Side-chain swaps in an antibody against a Microbacterium ATP-binding protein

A loop asparagine stands out on our target, an ATP-binding protein from Microbacterium, because tyrosines from both chains of the starting antibody converge on it. The binder is an Fv, whose heavy-chain and light-chain residues we mark HC and LC, numbered sequentially along each chain. All structures and effects here come from computation, and none from experiment.

Target: MEIRIGIANTGRELNFETSESAETVRASVAKALDASASHVSFADSKGNSYIVPTASLAYVELGTEEARRIGFVG

Starting antibody: VH: QVQLVQSGAEVKKPGASVKVSCKASGYTFTRSAINWVRQAPRQGLEWMGMIIPSYGLARYAQKFKDRVTMTRDTSTSTVYMELSSLRSEDTAVYYCARYGKDPRTGKQKAYWGQGTLVTVSS VL: DIVMTQTPLSLSVTPGQPASISCRSSESLLYFDDLSLLYWYLHKPGQPPQLLIYLASDRASGVPDRFSGSGSGTDFTLKISRVEAEDVGVYYCMQTHGSSVTFGGGTKVEIK

Co-folded model of the target and the binder:
């Protein structure tokens, strides 16, 4: 499953494959925000770790490119 | 084209709450965090928190975490900031802001709402 | 929270002369060992703040090239090569590296 993570104020996006469910990823973000963590960690399906400063996290999107082709474009 | 339009000025008494709205247009609402920043008279800029509209999850500055709530409505592309238990020192201009790429130049730009004056009178 | 310390607190500058503002963070602002999550804003009374510099050295859209940013890690500088009347206001550094966004205390720039 593809994951895209927007890093605010940089114009950058992380894009990789994850084996985690949408529910698990959202719960991980919520936990980091509630704990006032300085960073949020994400893992790809190969075990690589991606770290985003919590203050720079803009969005997290899970899904296929087909859902994006028919979605809103702004 | 990108706009953040805030609700109008408010006058409140100590102990009350205020809820400021920020309506976004001209970009993909769920692809940008919205930050809330205030400035009290003769003071510097102070970050209050931010909301991630894709999840509806918020991160609050420690100073405000017990008094502030940030929410969003994706159907209207609007975020809200509610500050409770108001004190006179909460008198300030409150801004919503996002950062994004200017399509004309490809460079980053900050997009701010016009500001909302909240006056807390004793 | 990461503390951002600006110096000086105010500058009075003759038009056409350069100005320099320093910002120091209490912790490193490096991300991926090559990007400093440090930003410069200009706030004029009656207007929302305007982004001048992002990622320590990149000029934001529409910002004149007389503004330049430098530094990395914990020590940063904003320079204005020739101060103009429209440059008057309060300058803030800001960081997004930590759990919270924090601003410096501001540097007031005025024309003498």
């Amino acid at each position: 499953m593809e994951i895209r993570i927007g890093i605010a104020n940089t114009g950058r996006e992380l894009n990789f494959e994850t084996s985690e469910s949408a529910e698990t990823v959202r719960a991980s973000v919520a936990k980091a925000l509630d704990a006032s963590a300085s960073h949020v960690s994400f893992a790809d399906s190969k075990g690589n770790s991606y770290i985003v400063p919590t203050a720079s996290l803009a969005y997290v999107e899970l899904g296929t490119e087909e859902a994006r082709r028919i979605g809103f474009v702004g | 084209q990108v706009q953040l339009v805030q609700s109008g000025a408010e006058v409140k008494k100590p102990g009350a709450s205020v809820k400021v709205s920020c309506k976004a247009s001209g970009y993909t609402f769920t692809r940008s965090a919205i930050n809330w920043v205030r400035q009290a008279p003769r003071q510097g800029l102070e970050w209050m928190g931010m909301i991630i509209p894709s999840y509806g999850l918020a991160r609050y500055a420690q100073k405000f975490k017990d008094r502030v709530t940030m929410t969003r409505d994706t159907s209207t592309s609007t975020v809200y900031m509610e500050l409770s238990s108001l004190r006179s020192e909460d008198t300030a201009v409150y801004y919503c802001a996002r950062y994004g790429k200017d399509p004309r130049t490809g460079k980053q730009k900050a997009y701010w709402g016009q500001g909302t004056l909240v006056t807390v009178s004793s | 929270d990461i503390v951002m310390t600006q110096t000086p607190l105010s500058l009075s500058v003759t038009p056409g002369q350069p100005a320099s503002i320093s910002c120091r963070s209490s912790e490193s602002l490096l991300y991926f060992d090559d990007l400093s999550l440090l930003y410069w804003y200009l706030h004029k009374p009656g207007q929302p703040p305007q982004l001048l510099i992002y990622l320590a050295s990149d000029r934001a859209s529409g910002v004149p090239d007389r503004f330049s940013g430098s530094g990395s890690g914990t020590d940063f500088t904003l320079k204005i090569s020739r101060v103009e009347a429209e440059d008057v206001g309060v300058y803030y550094c800001m960081q997004t590296h930590g759990s919270s966004v924090t601003f410096g205390g501001g540097t007031k720039v005025e024309i003498k």

Each mutant is compared with the parent sequence, meaning the best design up to that point.

We begin with HC R31→V. The arginine, in CDR-H1, lies against target Y59 and forms a salt bridge with target E61, although it also sits near the positive target R4. The swap is expected to hurt badly. Valine cannot be placed reliably, but a short, neutral side chain cannot keep the salt bridge, which probably matters more than any repulsion.

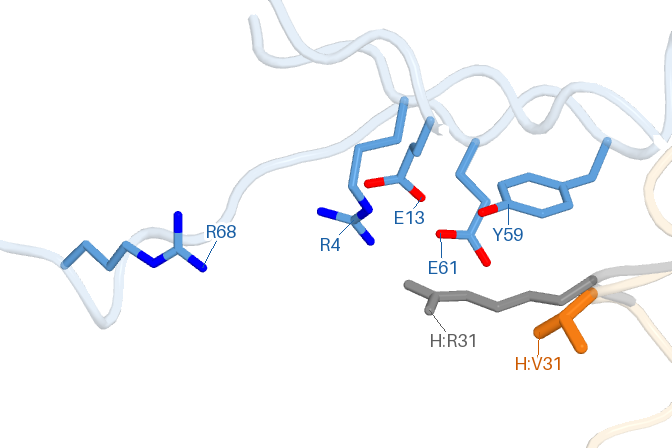
HC R31→V, with the old side chain in gray, the new one in orange, and target residues including R4, Y59 and E61 in blue. The close-ups each come from a single predicted structure, whose polar contacts are dashed; only those that persist from model to model count as bonds in the text.

HC I52→M changes a CDR-H2 isoleucine that rests on target L57. We expect this to hurt. The methionine's position is uncertain, so the contacts offer no explanation.

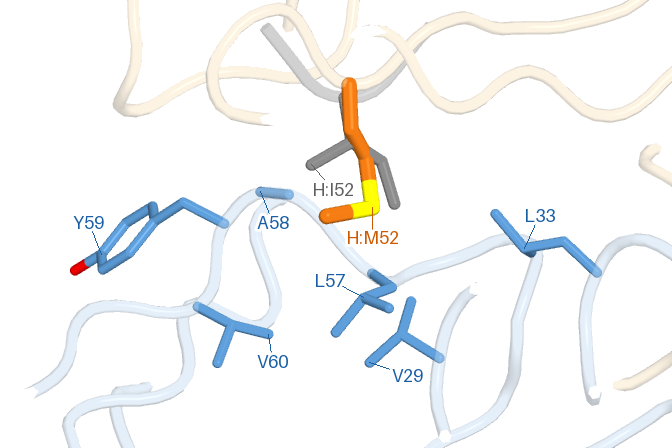
HC I52→M beside target L57, A58 and Y59.

In HC Y55→L, the outgoing tyrosine touches target R26, V29 and V60 and has a backbone hydrogen bond with that arginine. The swap is expected to help greatly, and this mutant becomes the parent sequence. Leucine keeps all those contacts. Meanwhile HC S54 now meets target Y59 and hydrogen-bonds to the backbone of target V60, and LC Y31 settles against target I51, though LC S99 leaves target S38. The smaller hydrophobic side chain may let its neighbors seat more closely.

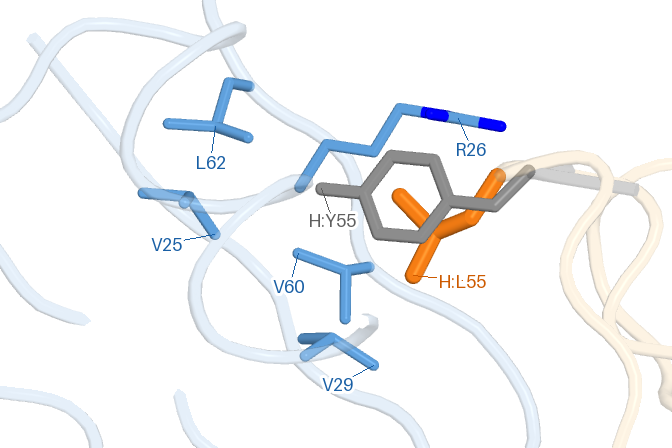
HC Y55→L with target R26, V29 and V60.

LC T96→D replaces a CDR-L3 threonine that touches target A55 and hydrogen-bonds to target S56 through both backbone and side chain. It is expected to hurt severely. Aspartate stays against target A55 but bonds to target N9 instead of S56, and LC Y39 loses its bond to the target N9 backbone. The carboxylate seems to disrupt a polar network suited to a hydroxyl.

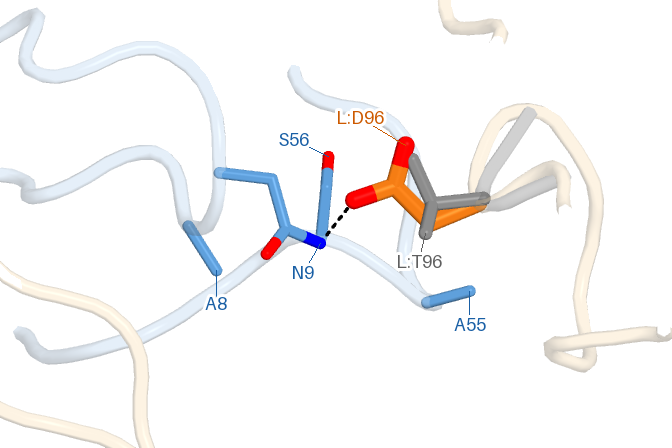
LC T96→D with target N9, A55 and S56.

Further along that loop, LC S100→P alters a serine that only grazes target A55. This is expected to hurt. Proline makes no lasting contact with the target, the backbone bond between LC T96 and target S56 disappears, and HC L55 stops leaning on target R26. Proline restricts the backbone, so it may distort the loop around it.

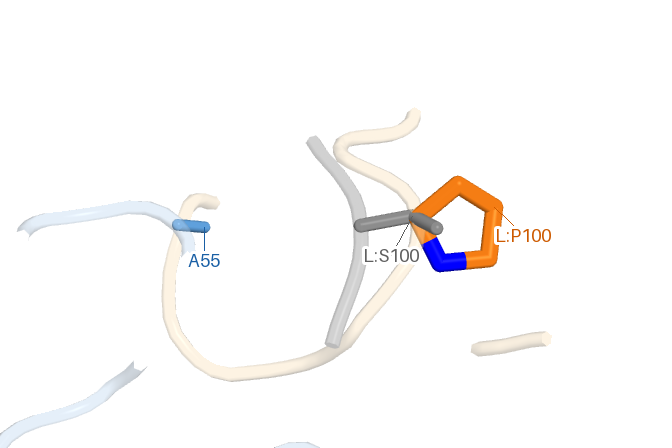
LC S100→P near target A55.

HC I52→L exchanges the isoleucine lying on target L57 for its isomer. The change is expected to hurt. Leucine reaches both target L57 and A58, yet HC L55 no longer rests against target R26. Since methionine also fares worse here, the position probably needs isoleucine's shape, branched close to the backbone, as well as its hydrophobicity.

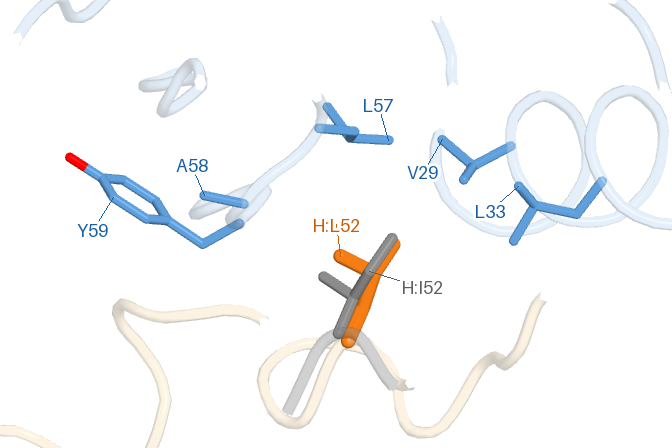
HC I52→L beside target L33, L57 and A58.

LC T96→S removes a methyl group from the threonine that contacts target A55 and bonds to target S56. We expect it to help, and the parent sequence takes it on. Serine preserves the same interactions, so the contacts do not explain the gain. Perhaps the hydroxyl fits more easily without a methyl beside it.

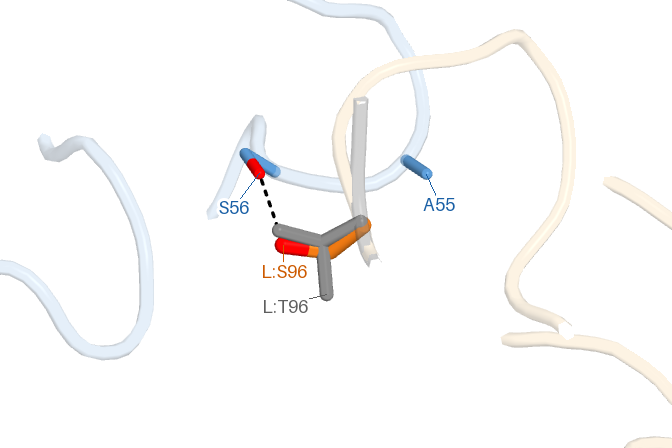
LC T96→S with target A55 and S56.

LC S96→V now replaces that serine, with its contact to target A55 and its bonds to target S56. This swap is expected to hurt a great deal. Valine retains only the backbone bond, and LC L37 loses touch with target P53. Valine is shaped much like threonine but has no hydroxyl, which suggests that the hydroxyl is the valuable feature.

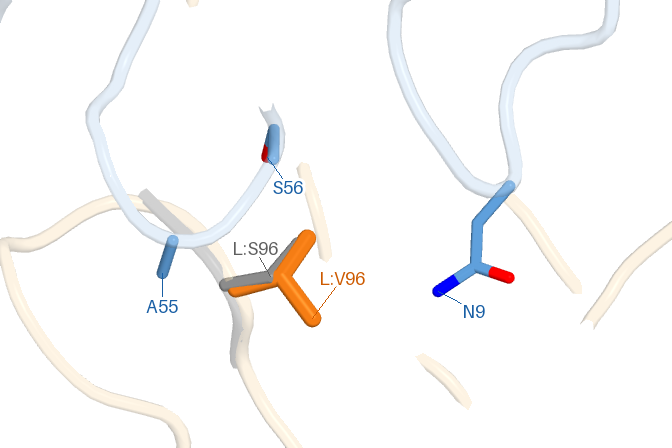
LC S96→V with target N9, A55 and S56.

In CDR-H1, HC A33→I changes an alanine that sits against target A58, their backbones joined by a hydrogen bond. It is expected to hurt badly. Isoleucine touches target A8 as well as A58, but the backbone bond is gone. Its bulk likely holds the two main chains apart.

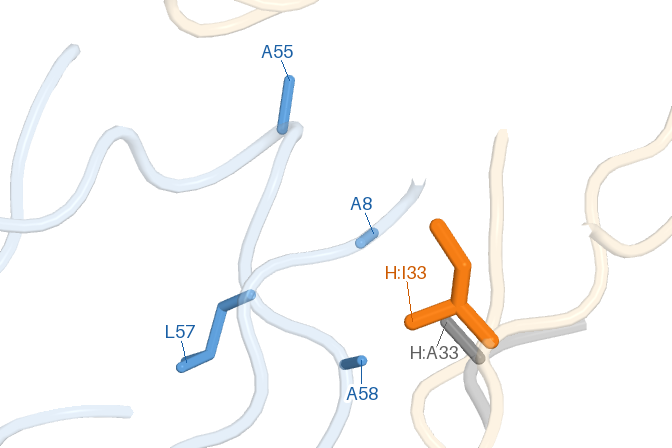
HC A33→I among target A8, A55, L57 and A58.

HC A33→S starts from the same alanine, touching and backbone-bonded to target A58. This swap is expected to help, and it joins the parent sequence. Serine keeps both interactions, presumably because it is small enough to let the backbones meet. It adds no new contact, so its advantage over alanine remains unexplained.

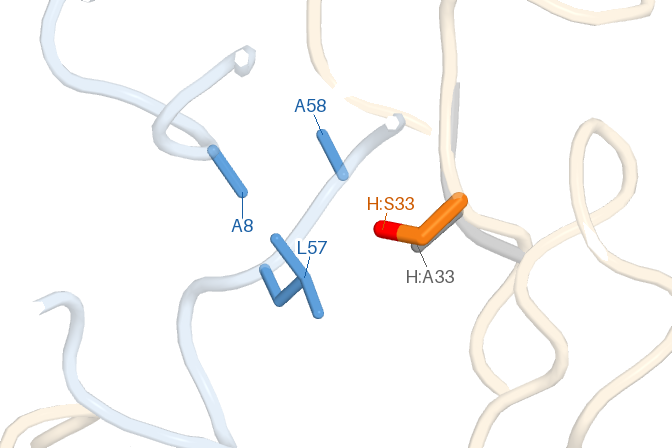
HC A33→S among target A8, L57 and A58.

HC L57→Y concerns a CDR-H2 leucine that lies along a target helix, against R26, V29, A30 and L33. We expect the swap to hurt. Tyrosine loses target R26 while keeping the others. The backbone bond from HC L55 to target R26 also goes, as does the contact of LC F32 with target L14. A rigid ring may follow the helix less well and shift the binder.

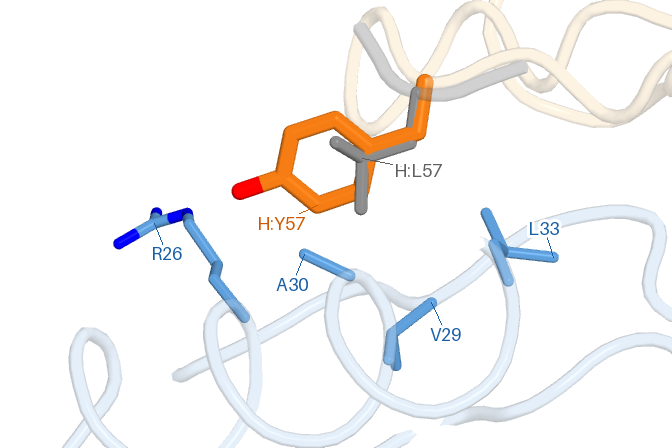
HC L57→Y with target R26, V29, A30 and L33.

In CDR-H3, HC Q108→H replaces a glutamine resting on target N9. The swap is expected to hurt severely. Histidine contacts target T10 instead, and HC Y99 and LC S96 gain hydrogen bonds with target N9. However, LC Y31, F32 and L55 lose their contacts with target V52, L14 and T10, respectively. The lost light-chain packing apparently outweighs the added bonds.

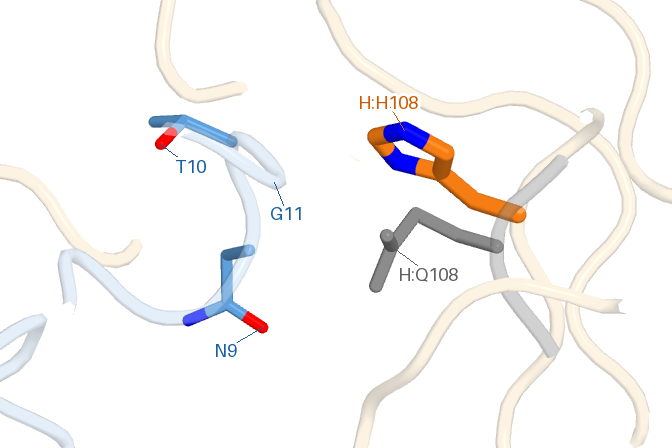
HC Q108→H beside target N9, T10 and G11.

HC M50→L changes a methionine that touches target A55. It is expected to make little difference, and the parent sequence keeps methionine. Leucine makes the same contact, so either hydrophobic side chain seems adequate.

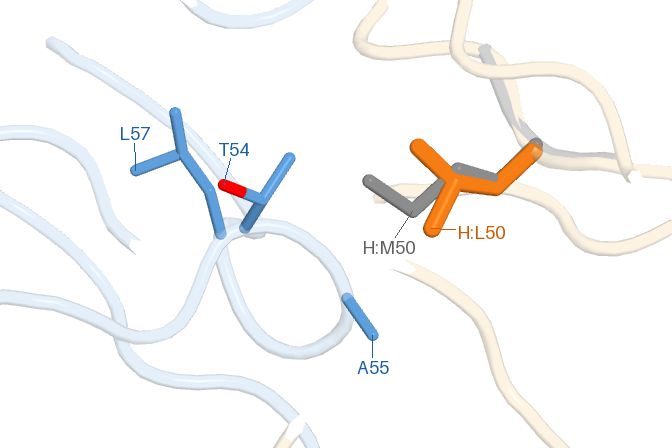
HC M50→L near target T54, A55 and L57.

HC R31→D returns to the arginine that lies on target Y59, near target R4, and pairs with target E61. We expect it to hurt greatly. Aspartate still touches the tyrosine, and HC Q108 picks up target T10, but a negative charge now faces target E61. Together with the valine mutant, this points to the salt bridge as arginine's likely contribution.

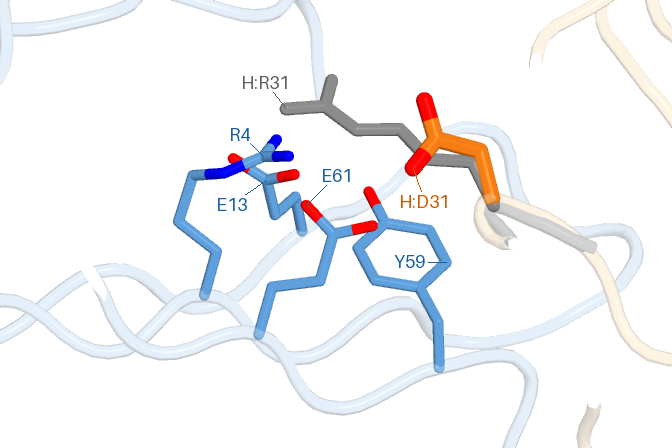
HC R31→D with target R4, E13, Y59 and E61.

HC L57→H replaces the leucine spanning target R26, V29, A30 and L33. This is expected to hurt badly. Histidine hydrogen-bonds to target D34 but gives up target R26 and V29. As with tyrosine, HC L55 loses its backbone bond to target R26 and LC F32 leaves target L14. Histidine is more polar and covers less of the hydrophobic patch, which may explain its larger cost.

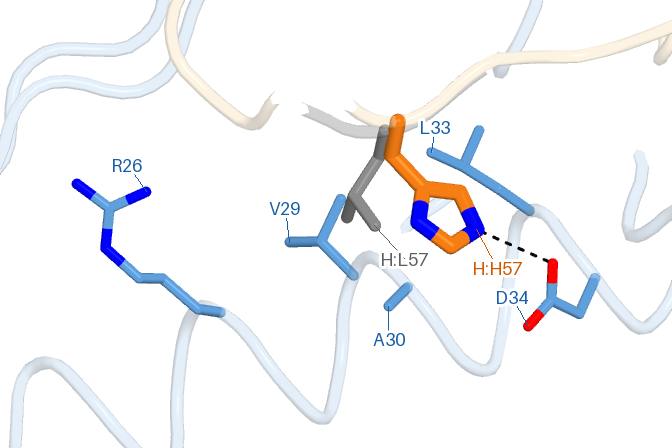
HC L57→H with target R26, V29, A30, L33 and D34.

The best design overall carries HC A33→S/Y55→L and LC T96→S. It is predicted to bind far better than the starting antibody, and its interface is modelled with confidence.

Final antibody: VH: QVQLVQSGAEVKKPGASVKVSCKASGYTFTRSSINWVRQAPRQGLEWMGMIIPSLGLARYAQKFKDRVTMTRDTSTSTVYMELSSLRSEDTAVYYCARYGKDPRTGKQKAYWGQGTLVTVSS VL: DIVMTQTPLSLSVTPGQPASISCRSSESLLYFDDLSLLYWYLHKPGQPPQLLIYLASDRASGVPDRFSGSGSGTDFTLKISRVEAEDVGVYYCMQSHGSSVTFGGGTKVEIK

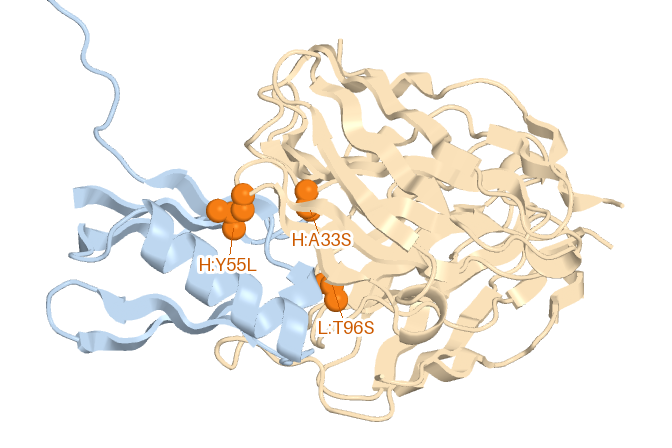
The whole final complex, with the target in pale blue, the binder in pale orange, and side chains that differ from the start as orange spheres.

Against the target helix running from R26 to L33, the predictions favor aliphatic side chains, with leucine at HC 55 and HC 57, while isoleucine at HC 52 meets target L57 nearby. Along the target strand from A58 to E61, they favor a small residue at HC 33, preferably serine, that lets the backbones bond, and arginine at HC 31 to pair with the glutamate. They also favor a small hydroxyl side chain at LC 96 facing target S56, and glutamine over histidine at HC 108 beside target N9. HC 50 accepts methionine or leucine.

The predictions argue against aromatic rings at HC 55 and HC 57, bulk at HC 33, removing or reversing the charge at HC 31, losing the hydroxyl at LC 96, and proline at LC 100. Across the site, they favor side chains that preserve the fit of their neighbors over those that add a contact at the expense of existing ones.